An arginine on a loop of the target, a GP-PDE domain-containing protein from Spirochaetaceae, serves as both a hydrogen-bond partner and a surface for nonpolar side chains. An 81-residue minibinder lays its two strands against this arginine, while its helices and loops reach the surrounding surface. All structures and binding effects described here are computed, and however believable, none has been measured.

Target sequence: MINTIVTLHSGAHGLVPNSQEYLDLAARVKPDVVEVDVRSTSGGIAVLHHDPFVCQDGAEYAIEDSSWEKLSTLKPGLITLTEAMKFCHKNHLFMNLDLKTPRAADSVVKVVKKQKMTKEILFSGCRRDDILYLREQIPNIRILLNIDDHELDLDGDDYMDAVVQFVYLASELGCCGLNINYSYCRPELISYARTRSMPLMLWTIDHEAEMRRFLSLGVYSITTNRIDLFHKLQSEMNT

Starting binder, the first working design: MTIEEKKEKAEEIFEEVVKELIEEEGEFEPDPSLVVVENYNGLKFFPFFIFRKGKVKEEDREKYYNLLSNSVIEELEKKIK

Modelled complex:
Amino acid sequence: MINTIVTLHSGAHGLVPNSQEYLDLAARVKPDVVEVDVRSTSGGIAVLHHDPFVCQDGAEYAIEDSSWEKLSTLKPGLITLTEAMKFCHKNHLFMNLDLKTPRAADSVVKVVKKQKMTKEILFSGCRRDDILYLREQIPNIRILLNIDDHELDLDGDDYMDAVVQFVYLASELGCCGLNINYSYCRPELISYARTRSMPLMLWTIDHEAEMRRFLSLGVYSITTNRIDLFHKLQSEMNT
Amino acid sequence: MTIEEKKEKAEEIFEEVVKELIEEEGEFEPDPSLVVVENYNGLKFFPFFIFRKGKVKEEDREKYYNLLSNSVIEELEKKIK
């Protein structure tokens, strides 16, 4: 029985990432998890945006150096984390908050504490220092340890040594799983993590052959822009 | 029940079942966390298990994961769904 957790990736089905239209899609489709990207303005307001800049008329404006007032004028569809969390709470959606910078972590802690929504989220985009900070600020919060692409060498003899070290580090830090690009995930990583009860969250799987392969390997979670494809494959594989 | 009431009841059942299983099976407690969502197929339960250093023996981690994932999820599905 395939019971893989599916995370809706921000930008699913060709929508503008981190937009109200994306959140509206999440409310209709009801994925297991809704992923959004979080950054901080110069004033410490948490906003949803993947890239560090807003672009207008050929100029780039760094989000962390710009006020909310300026950014909302430059990009009228920009959403605050507060707005997104209220929307998801109303719609009973669980969120993956992908933290893009250390300052985003500071801003998010303020929102999460004020809204009292600790049970409705997990954090991703986190490394050792982020995890230690977040754990101190919000005890018992679910946090994924991110593995960056350059930290696993698919062709290197030390691939499994690195895997063992990351699983150990995640355990030491009290993480609820590993967040990793699917293209760096060999089957032996899946097997090892399973023996250590360390969930793997694989991103971003959008093509049928790859999705079918990882679903057949029984991965804990996938992140996709193609939840329609996930539903199709899950239905086929459970009959 | 409302979805919020179902979530609260599921968390209570989860904590009770986990406590009983761990007391029966081991000296150390994992730090379990349950996520309950209403998705395209109804209620879905997926546990996150946090095995902090010194809480569970390394050799027993897979055993506890399997017990918690299979037995606890089945019990929740019977009592909540």
């Amino acid at each position: 029985m395939i019971n893989t957790i599916v995370t809706l990736h921000s930008g699913a089905h060709g929508l503008v990432p981190n937009s109200q239209e994306y959140l509206d899609l999440a409310a209709r489709v009801k994925p297991d998890v809704v992923e959004v990207d979080v950054r901080s303005t110069s004033g410490g307001i948490a906003v949803l945006h993947h890239d560090p800049f807003v672009c207008q008329d050929g100029a780039e404006y760094a989000i962390e150096d710009s006020s909310w007032e300026k950014l909302s004028t430059l990009k009228p569809g920009l959403i605050t984390l507060t707005e997104a969390m209220k929307f998801c709470h109303k719609n009973h959606l669980f969120m993956n908050l992908d933290l893009k910078t250390p300052r985003a972590a500071d801003s998010v802690v303020k929102v999460v504490k004020k809204q009292k929504m600790t049970k409705e989220i997990l954090f991703s985009g986190c490394r050792r220092d982020d995890i230690l900070y977040l754990r101190e600020q919000i005890p018992n919060i679910r946090i994924l340890l991110n593995i960056d692409d350059h930290e696993l060498d698919l062709d290197g003899d030390d691939y499994m040594d690195a895997v063992v070290q990351f699983v150990y580090l995640a355990s030491e830090l009290g993480c609820c799983g590993l967040n990793i690009n699917y293209s760096y995930c060999r089957p032996e990583l899946i097997s090892y993590a399973r023996t250590r009860s360390m969930p793997l969250m694989l991103w971003t799987i959008d093509h049928e052959a790859e999705m079918r392969r990882f679903l057949s390997l029984g991965v804990y979670s996938i992140t996709t822009n193609r939840i329609d494809l996930f539903h199709k494959l899950q239905s086929e594989m459970n009959t | 029940m409302t979805i919020e009431e179902k979530k609260e009841k599921a968390e209570e059942i989860f904590e009770e079942v986990v406590k009983e299983l761990i007391e029966e099976e081991g000296e150390f407690e994992p730090d379990p966390s349950l996520v309950v969502v209403e998705n395209y197929n109804g209620l879905k339960f997926f546990p996150f298990f946090i095995f902090r250093k010194g809480k569970v023996k390394e050799e027993d981690r897979e055993k506890y994961y399997n017990l918690l994932s299979n037995s606890v999820i089945e019990e929740l599905e019977k009592k909540i769904k």

Trial 1 combines p.Ile3Tyr, p.Leu34Glu and p.Arg61Ser, and predicted affinity is much lower. Originally, binder Ile3 rests on target His92, Leu34 grazes target Arg142, and Arg61 reaches from the second helix to target Ser171, Arg196 and Ser197. Serine may be too short for that role, but the variant cannot be placed reliably and the substitutions cannot be judged separately.

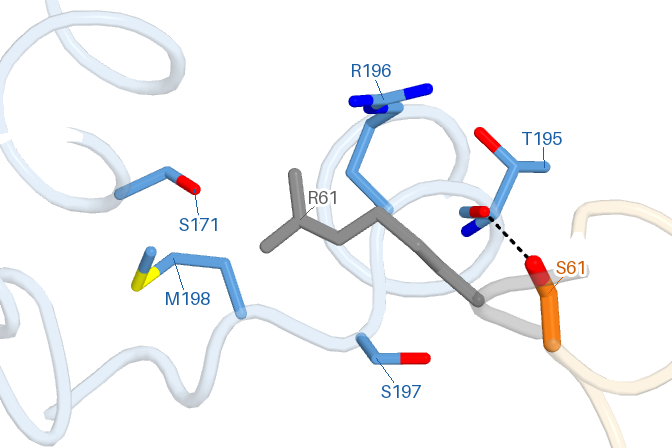
Binder p.Arg61Ser, with the old side chain in gray, the new in orange, and target residues including Ser171, Arg196 and Ser197 in blue. The close-ups each come from a single predicted structure, whose polar contacts are dashed; the text counts only contacts that most of the models share.

In trial 2, p.Asn39His is predicted to be strongly deleterious. Asn39, on the loop between the binder's strands, hydrogen-bonds to target Asp32. A bulkier ring may fail to reproduce the amide's geometry, although there is no dependable model of the histidine complex.

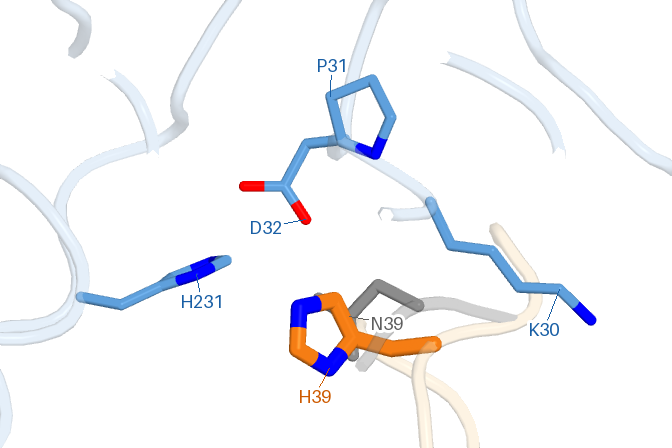
Binder p.Asn39His beside target Lys30, Pro31, Asp32 and His231.

Trial 3 brings p.Val35Phe, p.Val37Ile and p.Pro47Phe, which together are predicted to diminish binding sharply. Both valines, on the first strand, lie against target Phe94, and binder Pro47 makes a backbone hydrogen bond to target Tyr220. Larger side chains could crowd this patch, and losing proline could alter the backbone, but no trustworthy pose emerges to test either idea.

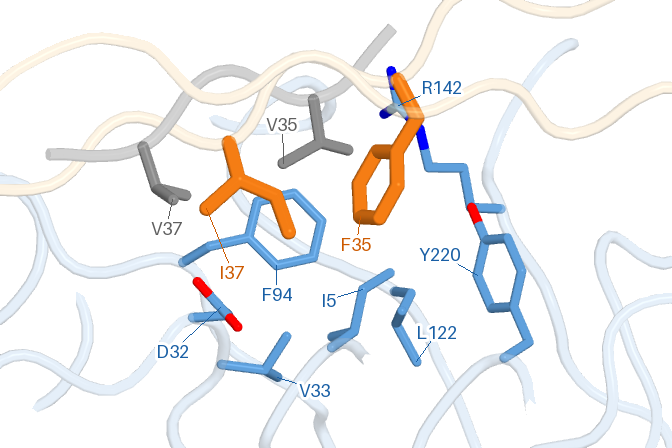
Binder p.Val35Phe and p.Val37Ile near target Ile5, Phe94 and Arg142.

With p.Arg61Lys in trial 4, the modelled interaction gets stronger. Lysine keeps the positive charge and the contacts with target Ser171, Arg196 and Ser197. Nearby, binder Tyr65 gains a backbone hydrogen bond to target Ser197, while binder Glu58 stops packing against Arg196. The slimmer side chain perhaps lets the helix settle better. Lys61 joins the working design.

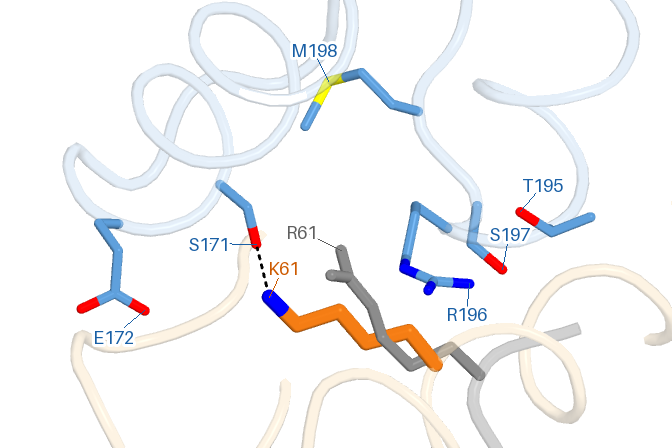
Binder p.Arg61Lys with target Ser171, Arg196 and Ser197.

Trial 5, p.Phe49Ile, is predicted to boost binding greatly. The loop phenylalanine only brushes target Cys175 and Cys176, and isoleucine makes no consistent target contact, so contacts do not explain the gain. A branched side chain might favor a useful loop shape. Ile49 is carried forward.

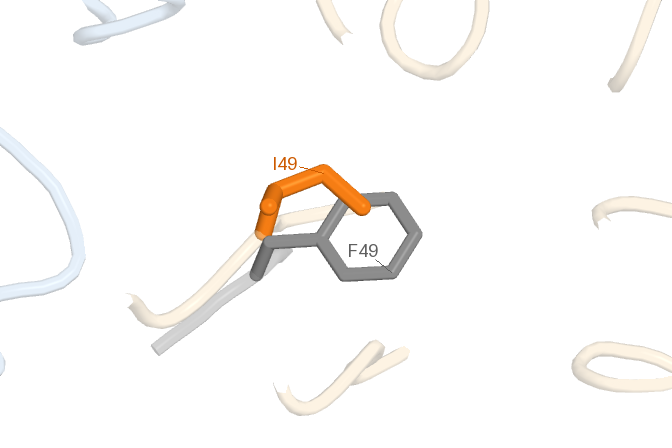
Binder p.Phe49Ile, with no target residue close enough to draw.

Trial 6 joins p.Asn39Lys, p.Ile50Val and p.Ile73Leu, and the modelled interaction gets much weaker. Lys39 forms a salt bridge with target Asp32, but Val50 gives up target Gly174 and Leu73 leaves target Asn3. Binder Tyr40 also loses its backbone hydrogen bond with target Lys30 and its packing on His231. A new charge pair seems insufficient to offset these losses.

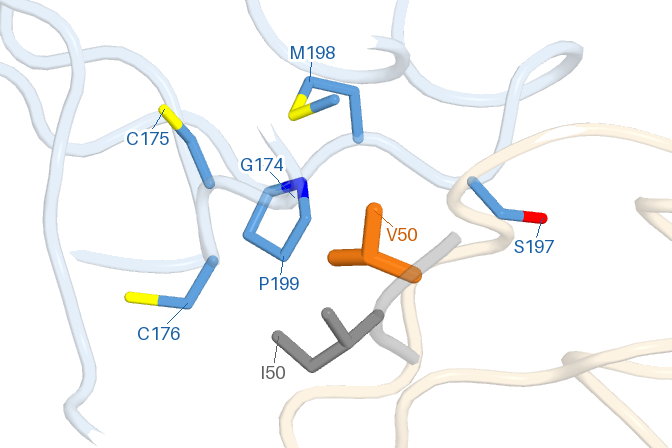
Binder p.Ile50Val near target Gly174, Cys175 and Cys176.

For trial 7, p.Ile3Phe is predicted to be neutral. On the first helix, the ring rests against target His92, which isoleucine hardly reaches in the working design. However, binder Val37 and Phe46 lose their packing on target Phe94 and Val33, respectively, possibly cancelling the benefit. The working design keeps Ile3.

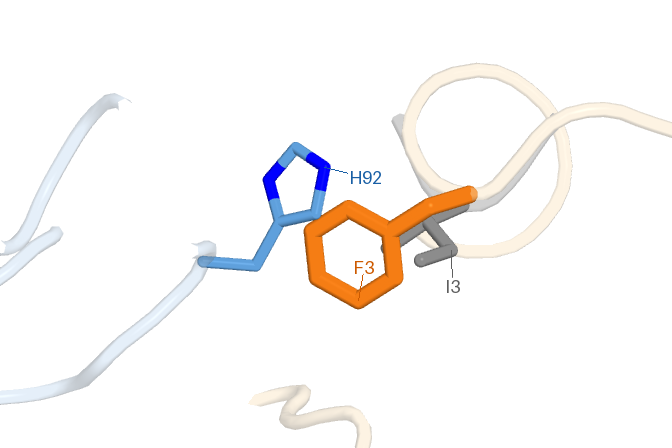
Binder p.Ile3Phe beside target His92.

Trial 8 introduces p.Lys44Tyr, predicted to be severely damaging. Lys44, on the second strand, forms a salt bridge with target Asp32, hydrogen-bonds to the backbone of target Thr4 and lies along Ile5. Tyrosine lacks both the charge and the flexibility, which may be why the variant finds no convincing placement.

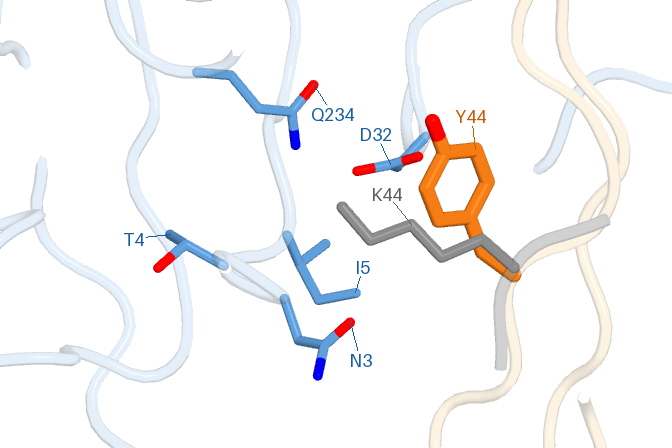
Binder p.Lys44Tyr, laid onto the earlier pose, near target Thr4, Ile5 and Asp32.

After p.Glu58Trp in trial 9, predicted affinity is far lower. Tryptophan spreads from the second helix across target Val167, Tyr168, Ser171 and Arg196, but cannot keep glutamate's salt bridge to Arg196. The backbone bond between binder Tyr40 and target Lys30 also disappears. Broader packing apparently does not repay these polar losses.

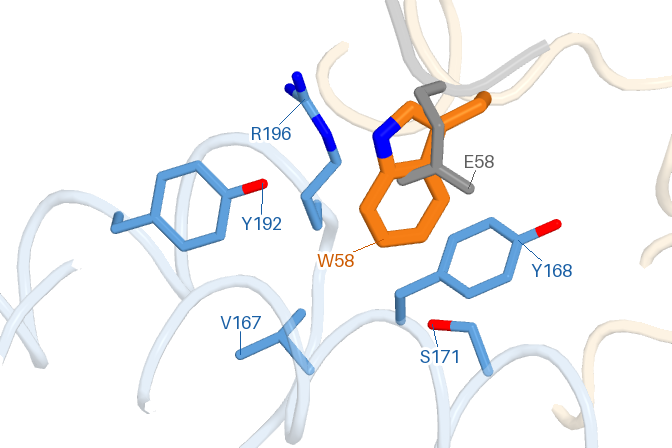
Binder p.Glu58Trp among target Val167, Tyr168, Ser171 and Arg196.

In trial 10, p.Lys53His is predicted to be tolerated, with little change either way. The loop lysine scarcely meets target Glu172, whereas histidine lies against target Tyr168 and Glu172 and makes backbone hydrogen bonds with Ser171. Binder Phe46 meanwhile loses touch with target Phe94, perhaps an even trade. Lys53 stays.

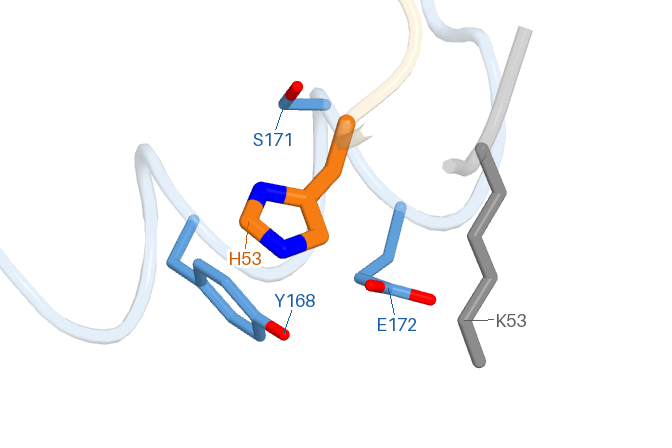
Binder p.Lys53His, with the old binder laid onto the new pose, near target Tyr168, Ser171 and Glu172.

Trial 11 makes p.Ile73Met, and the modelled interaction becomes far weaker. Isoleucine on the second helix touches target Asn3, a contact that methionine, like leucine earlier, does not hold. Binder Tyr40 again loses its backbone bond to target Lys30. Isoleucine's particular shape may matter more here than hydrophobicity alone.

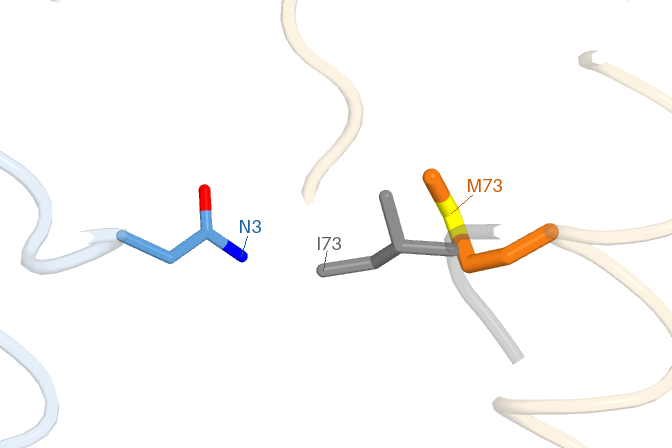
Binder p.Ile73Met beside target Asn3.

The substitution in trial 12, p.Glu38Asn, is predicted to diminish binding greatly. Both residues, on the first strand, only skim target Lys30 and His92, so local contacts offer little explanation. Farther off, binder Glu58, Lys61 and Glu62 each lose a target contact. Removing a negative charge near Lys30 might contribute.

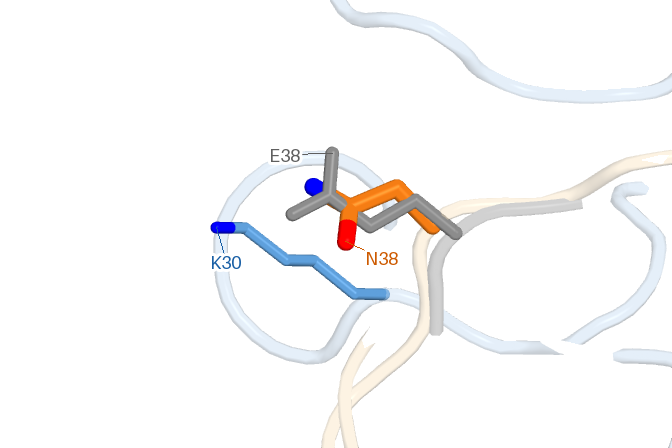
Binder p.Glu38Asn beside target Lys30.

Trial 13 groups p.Ser33His, p.Leu34Lys and p.Ile50Leu, a set predicted to be highly deleterious. Binder Ser33 hydrogen-bonds to target Arg142, with Leu34 close by, while Ile50 covers target Gly174 and Cys176. Added bulk and positive charge beside an arginine could be unfavorable, but the pose is uncertain and no single substitution can be blamed.

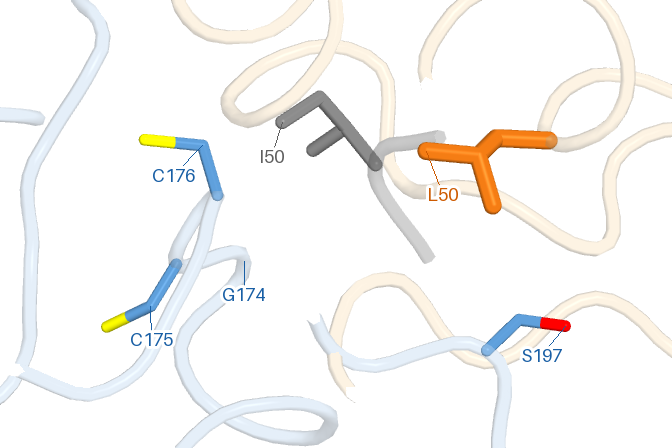
Binder p.Ile50Leu, laid onto the earlier pose, near target Gly174 and Cys176.

Trial 14 combines p.Ile3Phe, p.Tyr40Trp and p.Ile50Val, and predicted affinity is higher. Trp40 keeps the backbone bond with target Lys30 and the packing on His231. It trades tyrosine's hydrogen bond to target Gln234 for wider packing on Val6, Pro31, Asp32, Phe230 and Gln234. Binder Phe3 meets target His92, and Val50 retains target Gly174 and Cys176.

The pose shifts too, pairing binder Lys7 with target Glu120 and binder Glu15 with target Lys119, although binder Val37 loses its packing. The large indole is an appealing explanation, but it is not tested alone. All three substitutions enter the working design.

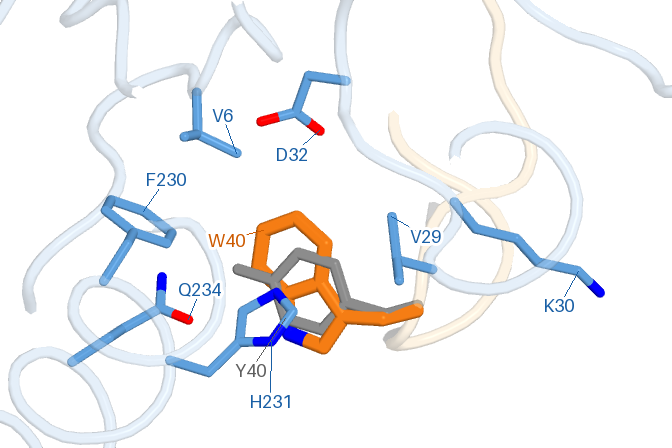
Binder p.Tyr40Trp among target Val6, Lys30, Phe230, His231 and Gln234.

In trial 15, p.Asn39Lys alone is predicted to be very damaging. The hydrogen bond to target Asp32 gives way to a backbone bond with target Arg142 as the binder moves, and the salt bridges from binder Lys7 and Glu15 break. Together with the histidine result, this suggests that the position suits a compact, neutral amide.

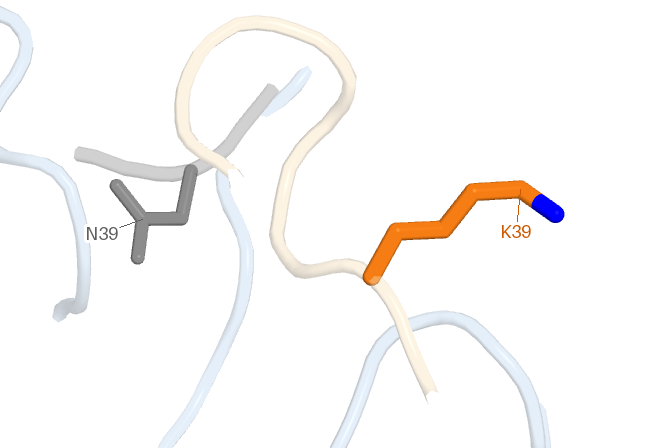
Binder p.Asn39Lys, with the old binder laid onto the new pose and no target residue close enough to draw.

Trial 16 applies p.Lys7Arg, p.Asn39Lys and p.Arg52Trp, and the modelled interaction gets much weaker. Arg7 preserves the salt bridge to target Glu120, and Lys39 forms one with target Asp32. Trp52 escapes arginine's like-charge approach to target Arg135 but abandons its contacts with target Glu172 and Gly174. Lys39 is suspect given its result alone, though the others may contribute.

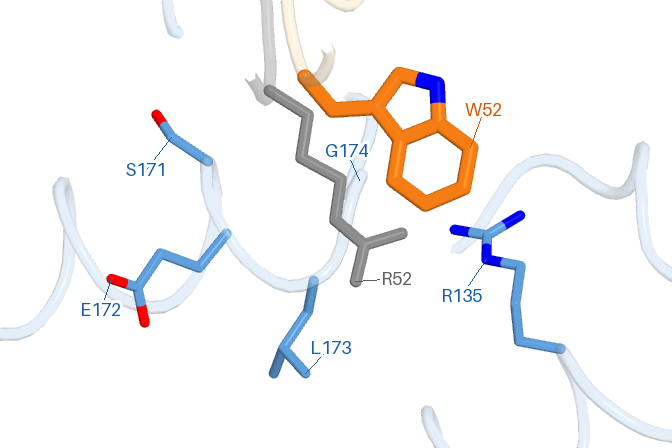
Binder p.Arg52Trp near target Arg135, Glu172 and Gly174.

The best design overall is that of trial 14, carrying p.Ile3Phe, p.Tyr40Trp, p.Phe49Ile, p.Ile50Val and p.Arg61Lys. Its predicted affinity is far higher than the starting binder's, and its interface is modelled with confidence.

Final sequence: MTFEEKKEKAEEIFEEVVKELIEEEGEFEPDPSLVVVENWNGLKFFPFIVFRKGKVKEEDKEKYYNLLSNSVIEELEKKIK

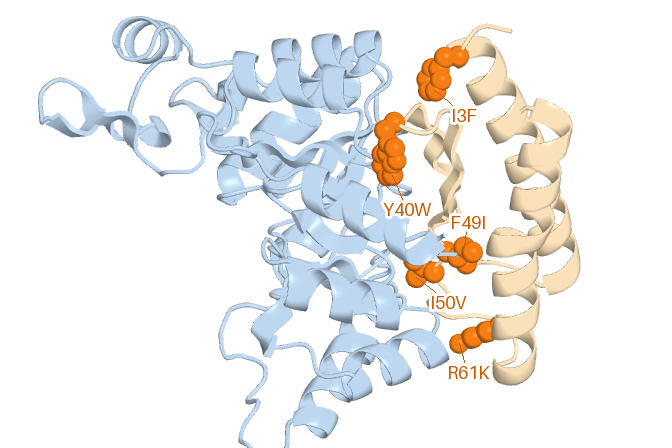
The final complex, with the target pale blue, the binder pale orange and the changed side chains as orange spheres.

Against this target, the predictions favor a small amide at binder position 39 and a lysine at 44, both facing target Asp32. Beside them, they favor a large aromatic at 40 that lies against target His231 while its backbone bonds to Lys30. Binder Ser33, Val35 and Phe48 surround target Arg142, and a small branched residue at 50 covers target Gly174 and Cys176. On the binder's first helix, Lys7, Glu11 and Glu15 complement the charges of target Glu120 and Lys119.

The predictions also prefer isoleucine at binder positions 49 and 73, glutamate at 38 and 58, and lysine at 61, although none is among the main contacts of the final complex. They disfavor histidine or lysine at 39 and aromatic replacements for the charged residues at 44 and 58. Extra packing or a new salt bridge is therefore best weighed against what the rest of the modelled interface gives up.